# Editing a minibinder against a CheY-like receiver domain

The starting design is a helical minibinder of 88 residues, modelled with its first and third helices against the target, a CheY-like response regulator receiver domain protein from Novosphingobium.

Target: MLYSADRCGNPVPVALPGAPTPRKGLIMRVLLVEDEPLLAMLLEENLVDLGHEPVGAAATVAQAMALIKEIDVDCALLDYSLGGADTSVPVARHLIHAGVPFCYLSGHSSLDDQVDAPRAPMLAKPVNTSALVQALENMDRLRLRANCRSGQGLQA

Starting design: SLRAVIDTAKRSIAQMRRKKREEKAGAEAYSTMMSKLRVYIEILEDPLNAGDASEEEDERFIKRIKRQLMDAYIEYMEHLQRERRAAQ

Predicted structure:
């Protein structure tokens, strides 16, 4: 027999006898690599509103790498440009090696012309909420698939 | 916290000044956003906020200000993109 709803008014899936993929209530620890403090703050607010945990906002590659060593990161949002000639590409390469999904943020319409950048989905700045939700859902699915397939705890 | 929002707005002004040298288009968008940030900082630094408000009042006020800053930032980026295209 399946539960139809709990008494707190929260419906539980009745049609899911033992094989649900519960997307609700899953909290990802999200790294932000963004050197614009206002955008970082607003993205953190959006992440919290969507039920996720921003684990830090790094303005530089060095700060991002330090956070990755200290905190478990489930996915990341990477501003492509970090000021001057610096980019987040070194962080992206590390995340690929670690099996951590990520998405670029860019003021440009596309990163297709960026020869050095690893491939990843891109969100144009300003980032709208529906695009952010979709990117987070995609990264959550990719993260869970990677952890399940590897079984070796690739996040070391 | 309210101080964290004020500090973020101030750091945003400083960062926008540094990035100005990298992006020449968008001078009007930049100037407009800088003016808005200064107004928000002035509002948040009003001495009436020096004391203790209830945690709920602070949270609602901070959340509303963050939303207003987010909307202003979105408008700024859209304005910047329009100026950038017009310069091409």
């Amino acid at each position: 027999m399946l539960y139809s709803a709990d008494r707190c008014g929260n419906p539980v899936p009745v049609a899911l006898p033992g094989a649900p993929t519960p997307r609700k209530g899953l909290i990802m620890r999200v790294l932000l690599v963004e050197d614009e403090p206002l955008l970082a703050m607003l993205l953190e607010e959006n992440l919290v509103d969507l039920g996720h945990e921003p684990v830090g906002a790094a303005a530089t590659v060095a700060q991002a790498m330090a956070l990755i060593k200290e905190i478990d990161v489930d996915c990341a949002l990477l501003d492509y440009s970090l000021g001057g000639a610096d980019t987040s590409v070194p962080v992206a390469r590390h995340l690929i090696h670690a099996g951590v999904p990520f998405c670029y943020l860019s003021g440009h319409s596309s990163l297709d012309d960026q020869v050095d950048a690893p491939r990843a989905p891109m969100l144009a700045k300003p980032v709208n909420t529906s695009a952010l939700v979709q990117a987070l859902e995609n990264m959550d699915r990719l993260r869970l698939r990677a952890n399940c397939r590897s079984g070796q705890g690739l996040q070391a | 916290s309210l101080r964290a929002v004020i500090d973020t707005a101030k750091r945003s002004i400083a960062q926008m000044r540094r990035k100005k040298r990298e992006e020449k288009a968008g001078a009007e968008a930049y100037s407009t956003m800088m003016s808005k940030l200064r107004v928000y900082i002035e509002i948040l630094e009003d001495p009436l906020n020096a004391g203790d408000a209830s945690e709920e009042e602070d949270e609602r006020f901070i959340k509303r200000i963050k939303r207003q800053l987010m909307d202003a930032y979105i408008e700024y980026m859209e304005h910047l993109q329009r100026e950038r295209r017009a310069a091409q």

On binder helix 1, Thr8 and Arg11 rest against target Pro37, while Gln15 and Lys19 reach target Asp35 and Glu36. Helix 3 runs from target Glu45, across Leu38, Leu39 and Leu42, to the loop bearing Lys125 and Pro126. Every structure and outcome here comes from computation, with no experiment behind it. Edited residues always belong to the binder, and their contact partners to the target.

## Candidate 1

Q: Thr8 touches Pro37 and Met41; Tyr73 hydrogen-bonds to Glu36 and covers Leu38, Leu39 and Leu42. What happens with valine in place of Thr8 and aspartate in place of Tyr73?

A: Predicted affinity decreases sharply, and the start remains the running best. No reliable pose emerges. Aspartate probably suits neither the leucine patch nor acidic Glu36, though the edits are not separated.

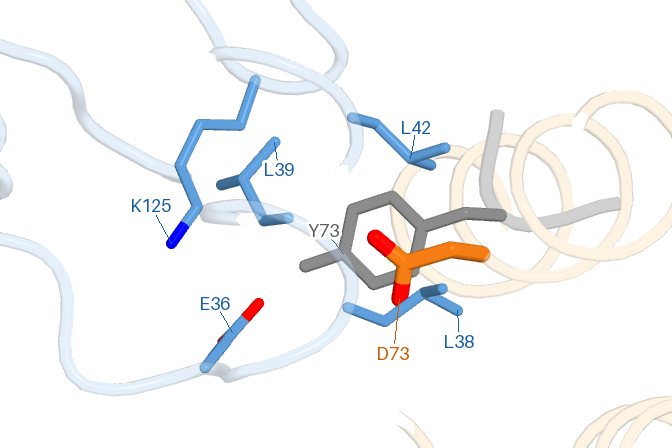
Aspartate (orange) in place of Tyr73 (gray), overlaid on the earlier pose, with target Glu36, Leu38, Leu39 and Leu42 in blue. Dashes in these pictures mark polar contacts in a single prediction; the text follows the consensus of the predictions, so the two can differ.

## Candidate 2

Q: Ile74, on helix 3, leans on Pro126. What does threonine in place of Ile74 do?

A: It is expected to help greatly, giving a new running best. Threonine keeps the contact, and binder Ser12 gains a hydrogen bond to the Leu38 backbone. A smaller side chain may let the helices settle better.

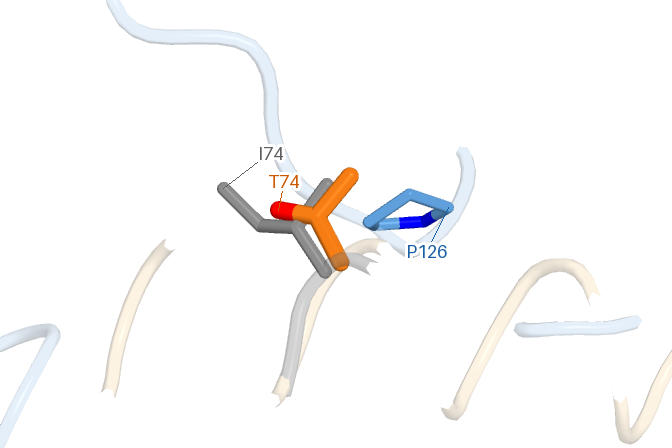
Threonine in place of Ile74, beside target Pro126.

## Candidate 3

Q: Thr8 meets Pro37 and Met41, and Tyr73 spans Glu36 and the leucine patch. How does the design fare with leucine in place of Thr8 and glycine in place of Tyr73?

A: By the model, it is far less likely to bind, and both edits are dropped. Leu8 keeps threonine's partners, but Gly73 loses the hydrogen bond and only grazes Leu38 and Leu42. Binder Tyr76 and Met77 pick up Glu36 and Leu39, while contacts elsewhere disappear. The missing ring is the likelier cause.

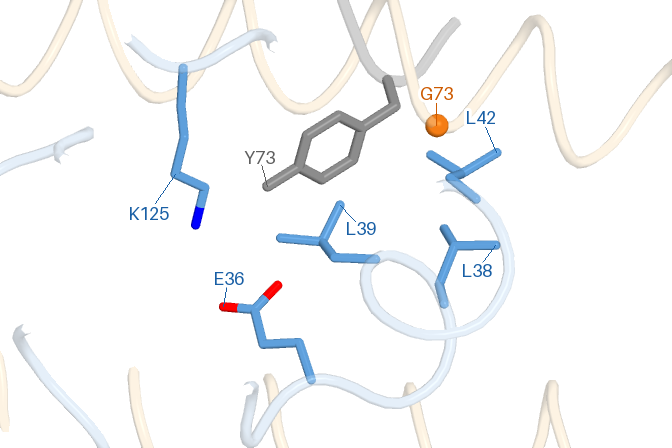
Glycine in place of Tyr73, with target Glu36, Leu38, Leu39 and Leu42.

## Candidate 4

Q: Arg11 touches Pro37, and Gln81, late in helix 3, hydrogen-bonds to the Lys125 backbone. What follows from lysine in place of Arg11 and arginine in place of Gln81?

A: Predicted affinity decreases, so the running best stands. Lys11 retains Pro37, while Arg81 bonds to the Gly107 backbone instead. Salt bridges from binder Lys19 to Glu36 and binder Lys63 to Asp49 vanish, perhaps outweighing some added packing.

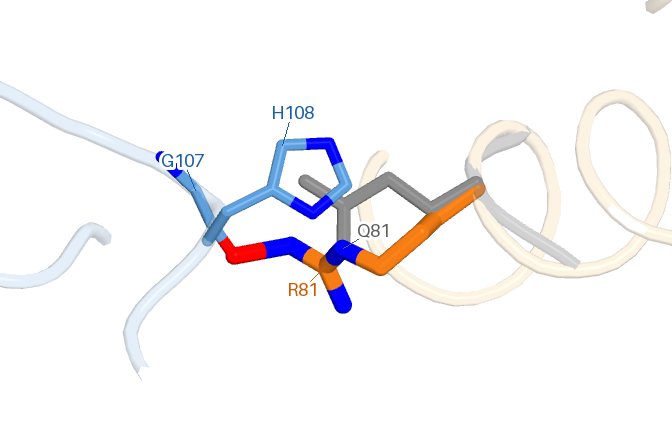
Arginine in place of Gln81, near target Gly107 and His108, with the old binder overlaid on the new pose.

## Candidate 5

Q: Met33, on helix 2, only brushes Leu38. What is the effect of glutamate in place of Met33?

A: The edit is expected to hurt badly and is discarded. The model cannot place the binder with confidence. So faint a contact does not explain this; methionine may support the binder's own fold.

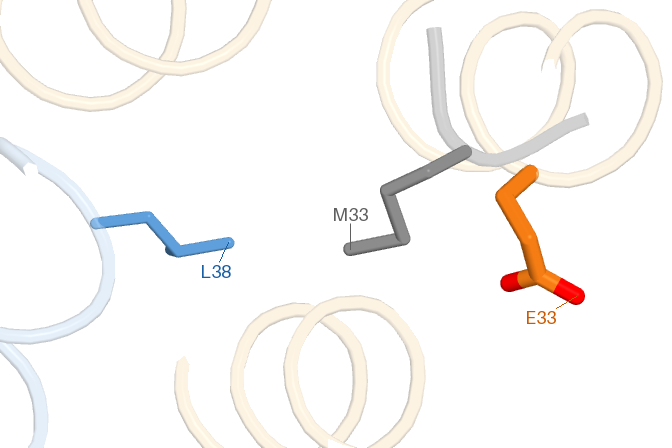
Glutamate in place of Met33, overlaid on the earlier pose near target Leu38.

## Candidate 6

Q: Asp71, within helix 3, has no lasting contact with the target. What about proline in place of Asp71?

A: Predicted affinity decreases steeply, and Asp71 stays. No dependable pose results. Proline lacks the backbone hydrogen that helices use for bonding, so it plausibly distorts the helix carrying Tyr73.

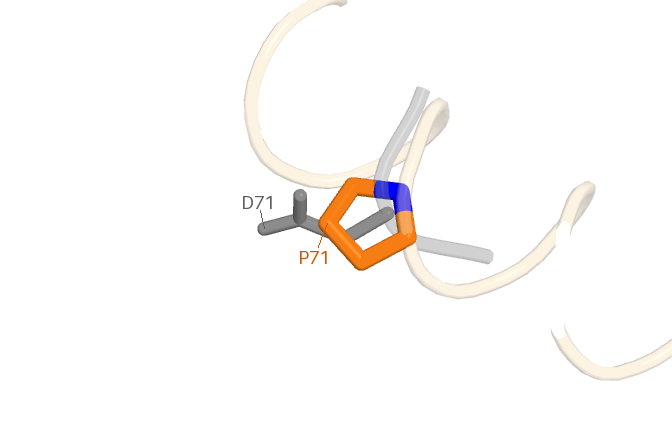
Proline in place of Asp71, with no target residue close enough to draw.

## Candidate 7

Q: Binder Leu37, on helix 2, grazes target Leu38, Tyr73 covers Glu36 and the leucines, and Thr74 meets Pro126. What comes of phenylalanine in place of Leu37, histidine in place of Tyr73 and valine in place of Thr74?

A: Binding becomes much less likely by the model, and nothing is kept. The binder's placement is uncertain. Histidine may cover the leucines poorly, but any of the edits could contribute.

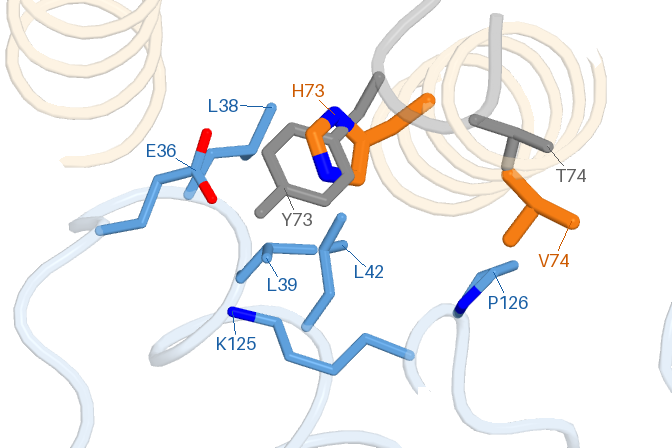
Histidine in place of Tyr73 and valine in place of Thr74, with target Glu36, Leu38, Leu39, Leu42 and Pro126.

## Candidate 8

Q: Arg11 touches Pro37; on helix 3, Leu69 lies against Leu38 and Leu42, and Arg84 skims His108. What happens with asparagine in place of Arg11, phenylalanine in place of Leu69 and lysine in place of Arg84?

A: Together they are expected to hurt severely, leaving the running best unchanged. No convincing complex forms. Phenylalanine might crowd the leucine patch, although its effect is not isolated.

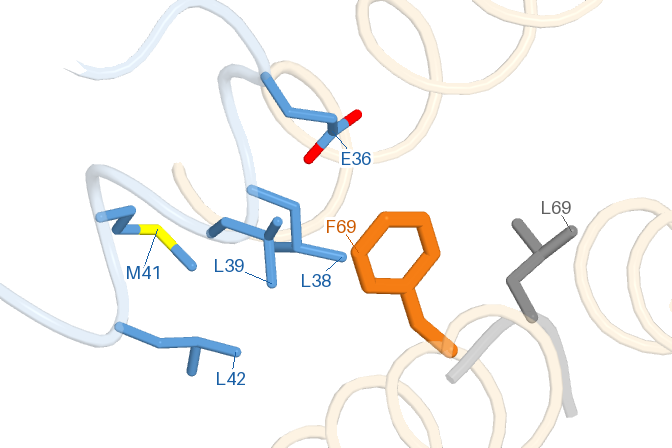
Phenylalanine in place of Leu69, near target Leu38, Met41 and Leu42.

## Candidate 9

Q: Ser12, on helix 1, bonds to the Leu38 backbone, Met77 rests on Lys125 and Pro126, and Gln81 bonds to the Lys125 backbone. How do threonine in place of Ser12, threonine in place of Met77 and asparagine in place of Gln81 fare?

A: Predicted affinity increases, and all three enter the running best. Thr12 keeps the hydrogen bond and adds packing against Leu38, which binder Thr8 now also touches. Thr77 retains the loop contacts, while Asn81 scarcely reaches the loop. Thr12's extra methyl group may contribute, but this candidate cannot apportion credit.

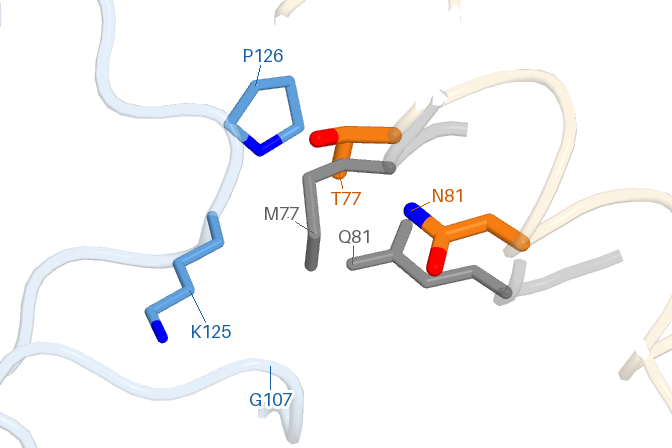
Threonine in place of Met77 and asparagine in place of Gln81, with target Gly107, Lys125 and Pro126.

## Candidate 10

Q: Lys19 forms a salt bridge with Glu36, Lys66 pairs with Glu45 and touches Met41, and Met70 sits on Leu42. What follows from phenylalanine in place of Lys19, methionine in place of Lys66 and lysine in place of Met70?

A: The model rates binding far less likely, so none is adopted. There is no trustworthy pose. Removing partners for the target's acids while putting charge beside Leu42 probably mismatches both surfaces.

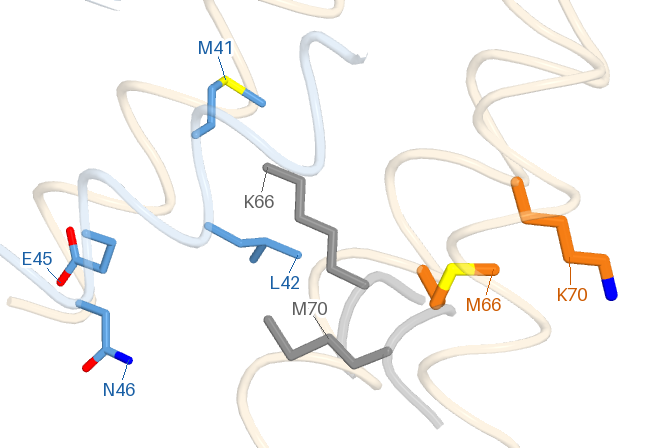
Methionine in place of Lys66 and lysine in place of Met70, with target Met41, Leu42, Glu45 and Asn46.

## Candidate 11

Q: Thr12 both bonds to and nestles against Leu38. What does serine in place of Thr12 do alone?

A: The reversal is expected to hurt, and threonine stays. Serine keeps the backbone bond and adds one to Glu36, but loses the Leu38 packing as other contacts rearrange. This suggests the methyl group is worth more than the extra hydrogen bond.

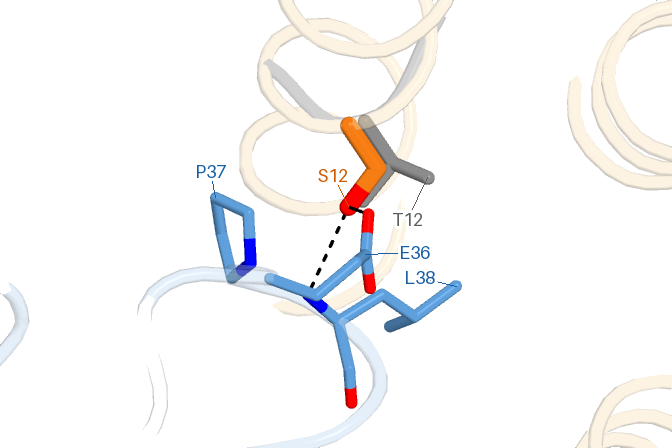
Serine in place of Thr12, with target Glu36, Pro37 and Leu38.

## Candidate 12

Q: Met33 still makes only glancing contact with Leu38. What about leucine in place of Met33?

A: Predicted affinity decreases greatly, and methionine is retained. The binder finds no settled pose. Since glutamate and leucine both fare poorly, methionine's flexible shape may matter, though the target contacts offer no explanation.

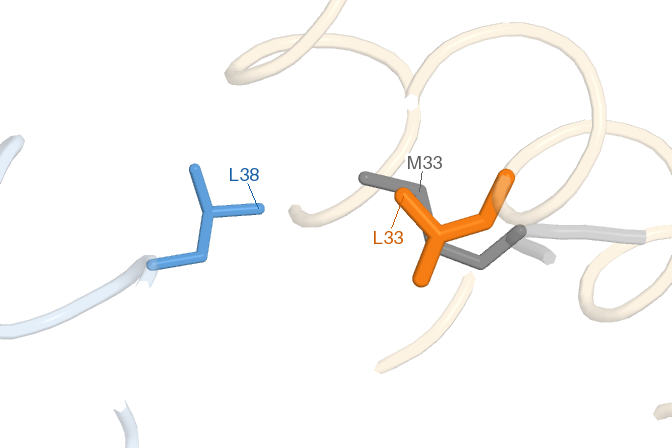
Leucine in place of Met33, overlaid on the earlier pose beside target Leu38.

## Candidate 13

Q: Thr12 and Leu69 both touch Leu38, with Thr12 also bonding to its backbone. What results from leucine in place of Thr12 and valine in place of Leu69?

A: This candidate is much less likely to bind, by the model, and is set aside. Its pose is unresolved. Leucine's side chain cannot hydrogen-bond and valine has less reach, so either could loosen the hold on Leu38.

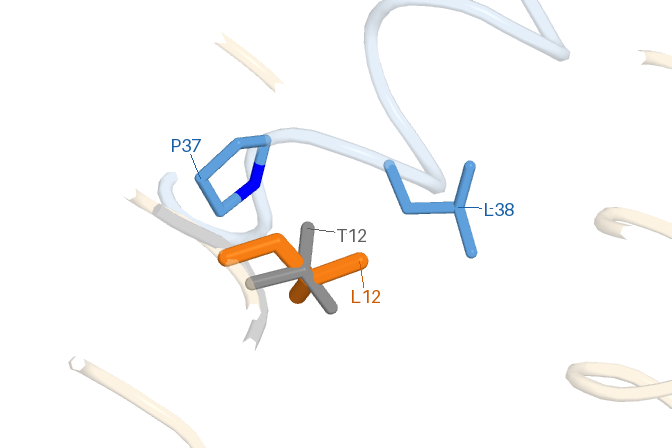
Leucine in place of Thr12, overlaid on the earlier pose with target Pro37 and Leu38.

## Candidate 14

Q: Thr74 sits against Pro126. How does tyrosine in place of Thr74 fare?

A: It is expected to hurt considerably, so Thr74 remains. Tyrosine still touches Pro126, but binder Tyr73 loses Leu42. The bulky ring may displace the helix, consistent with threonine also outperforming the larger isoleucine.

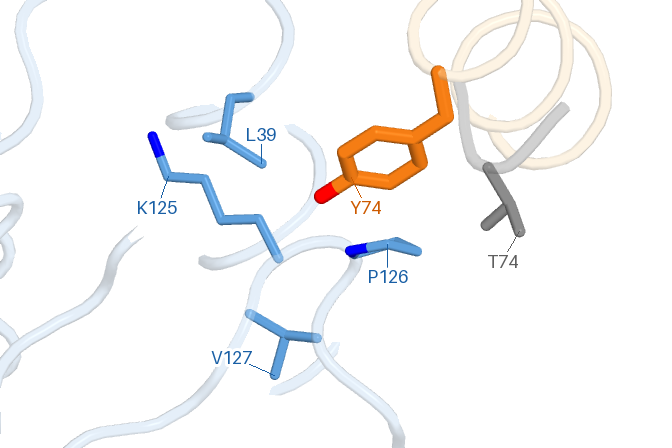
Tyrosine in place of Thr74, with target Leu39, Lys125, Pro126 and Val127.

## Candidate 15

Q: Thr8 touches Pro37, Leu38 and Met41, while its neighbor Ala9 has no steady target partner. What happens with valine in place of Thr8 and leucine in place of Ala9?

A: Predicted affinity increases, and both edits are kept. Val8 holds Pro37 and Met41 but gives up Leu38, which Leu9 lightly brushes. Nonpolar side chains plausibly suit this greasy surface, though neither edit can be credited alone.

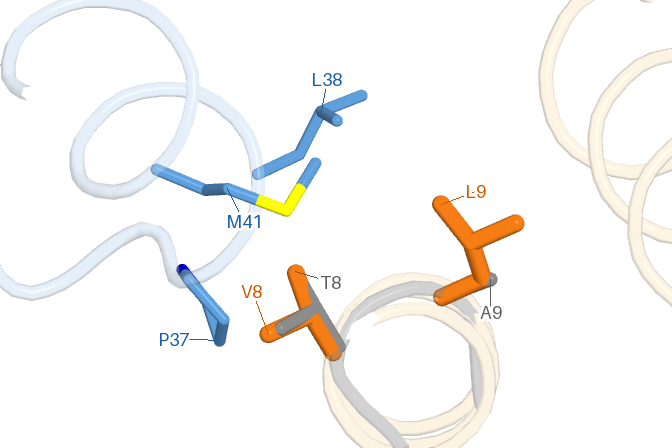
Valine in place of Thr8 and leucine in place of Ala9, with target Pro37, Leu38 and Met41.

## What this target wants

Candidate 15 is the overall best, with predicted affinity far above the start. It carries Val8, Leu9, Thr12, Thr74, Thr77 and Asn81.

Final design: SLRAVIDVLKRTIAQMRRKKREEKAGAEAYSTMMSKLRVYIEILEDPLNAGDASEEEDERFIKRIKRQLMDAYTEYTEHLNRERRAAQ

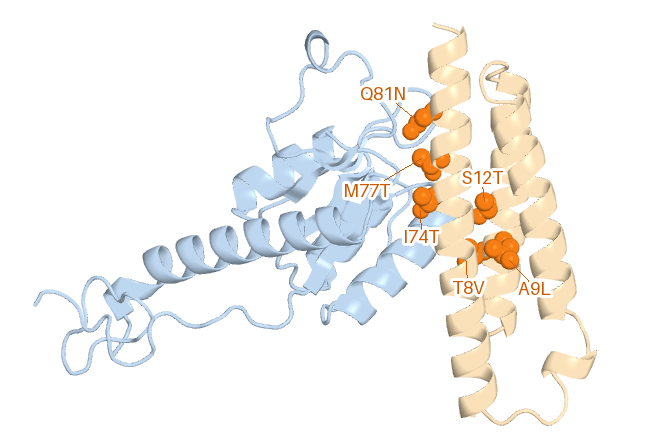
The final complex, with the target pale blue, the binder pale orange and side chains that differ from the start as orange spheres.

The predictions favor covering the target's leucine patch with binder Leu69, Met70 and Tyr73, whose side chain also hydrogen-bonds to target Glu36. On helix 1, they favor nonpolar Val5 and Val8 against the target's Pro37 and Met41 surface, and Thr12 for combined packing and backbone bonding at target Leu38. Compact binder Thr74 and Thr77 suit the target's Pro126 loop, while positive binder Lys63 and Lys66 complement the acidic edge at target Glu45 and Asp49.

By the model, a binder should avoid bulk at position 74, proline within helix 3 and replacement of Met33. Combined edits also argue, less directly, against removing Tyr73 or the salt-bridging lysines.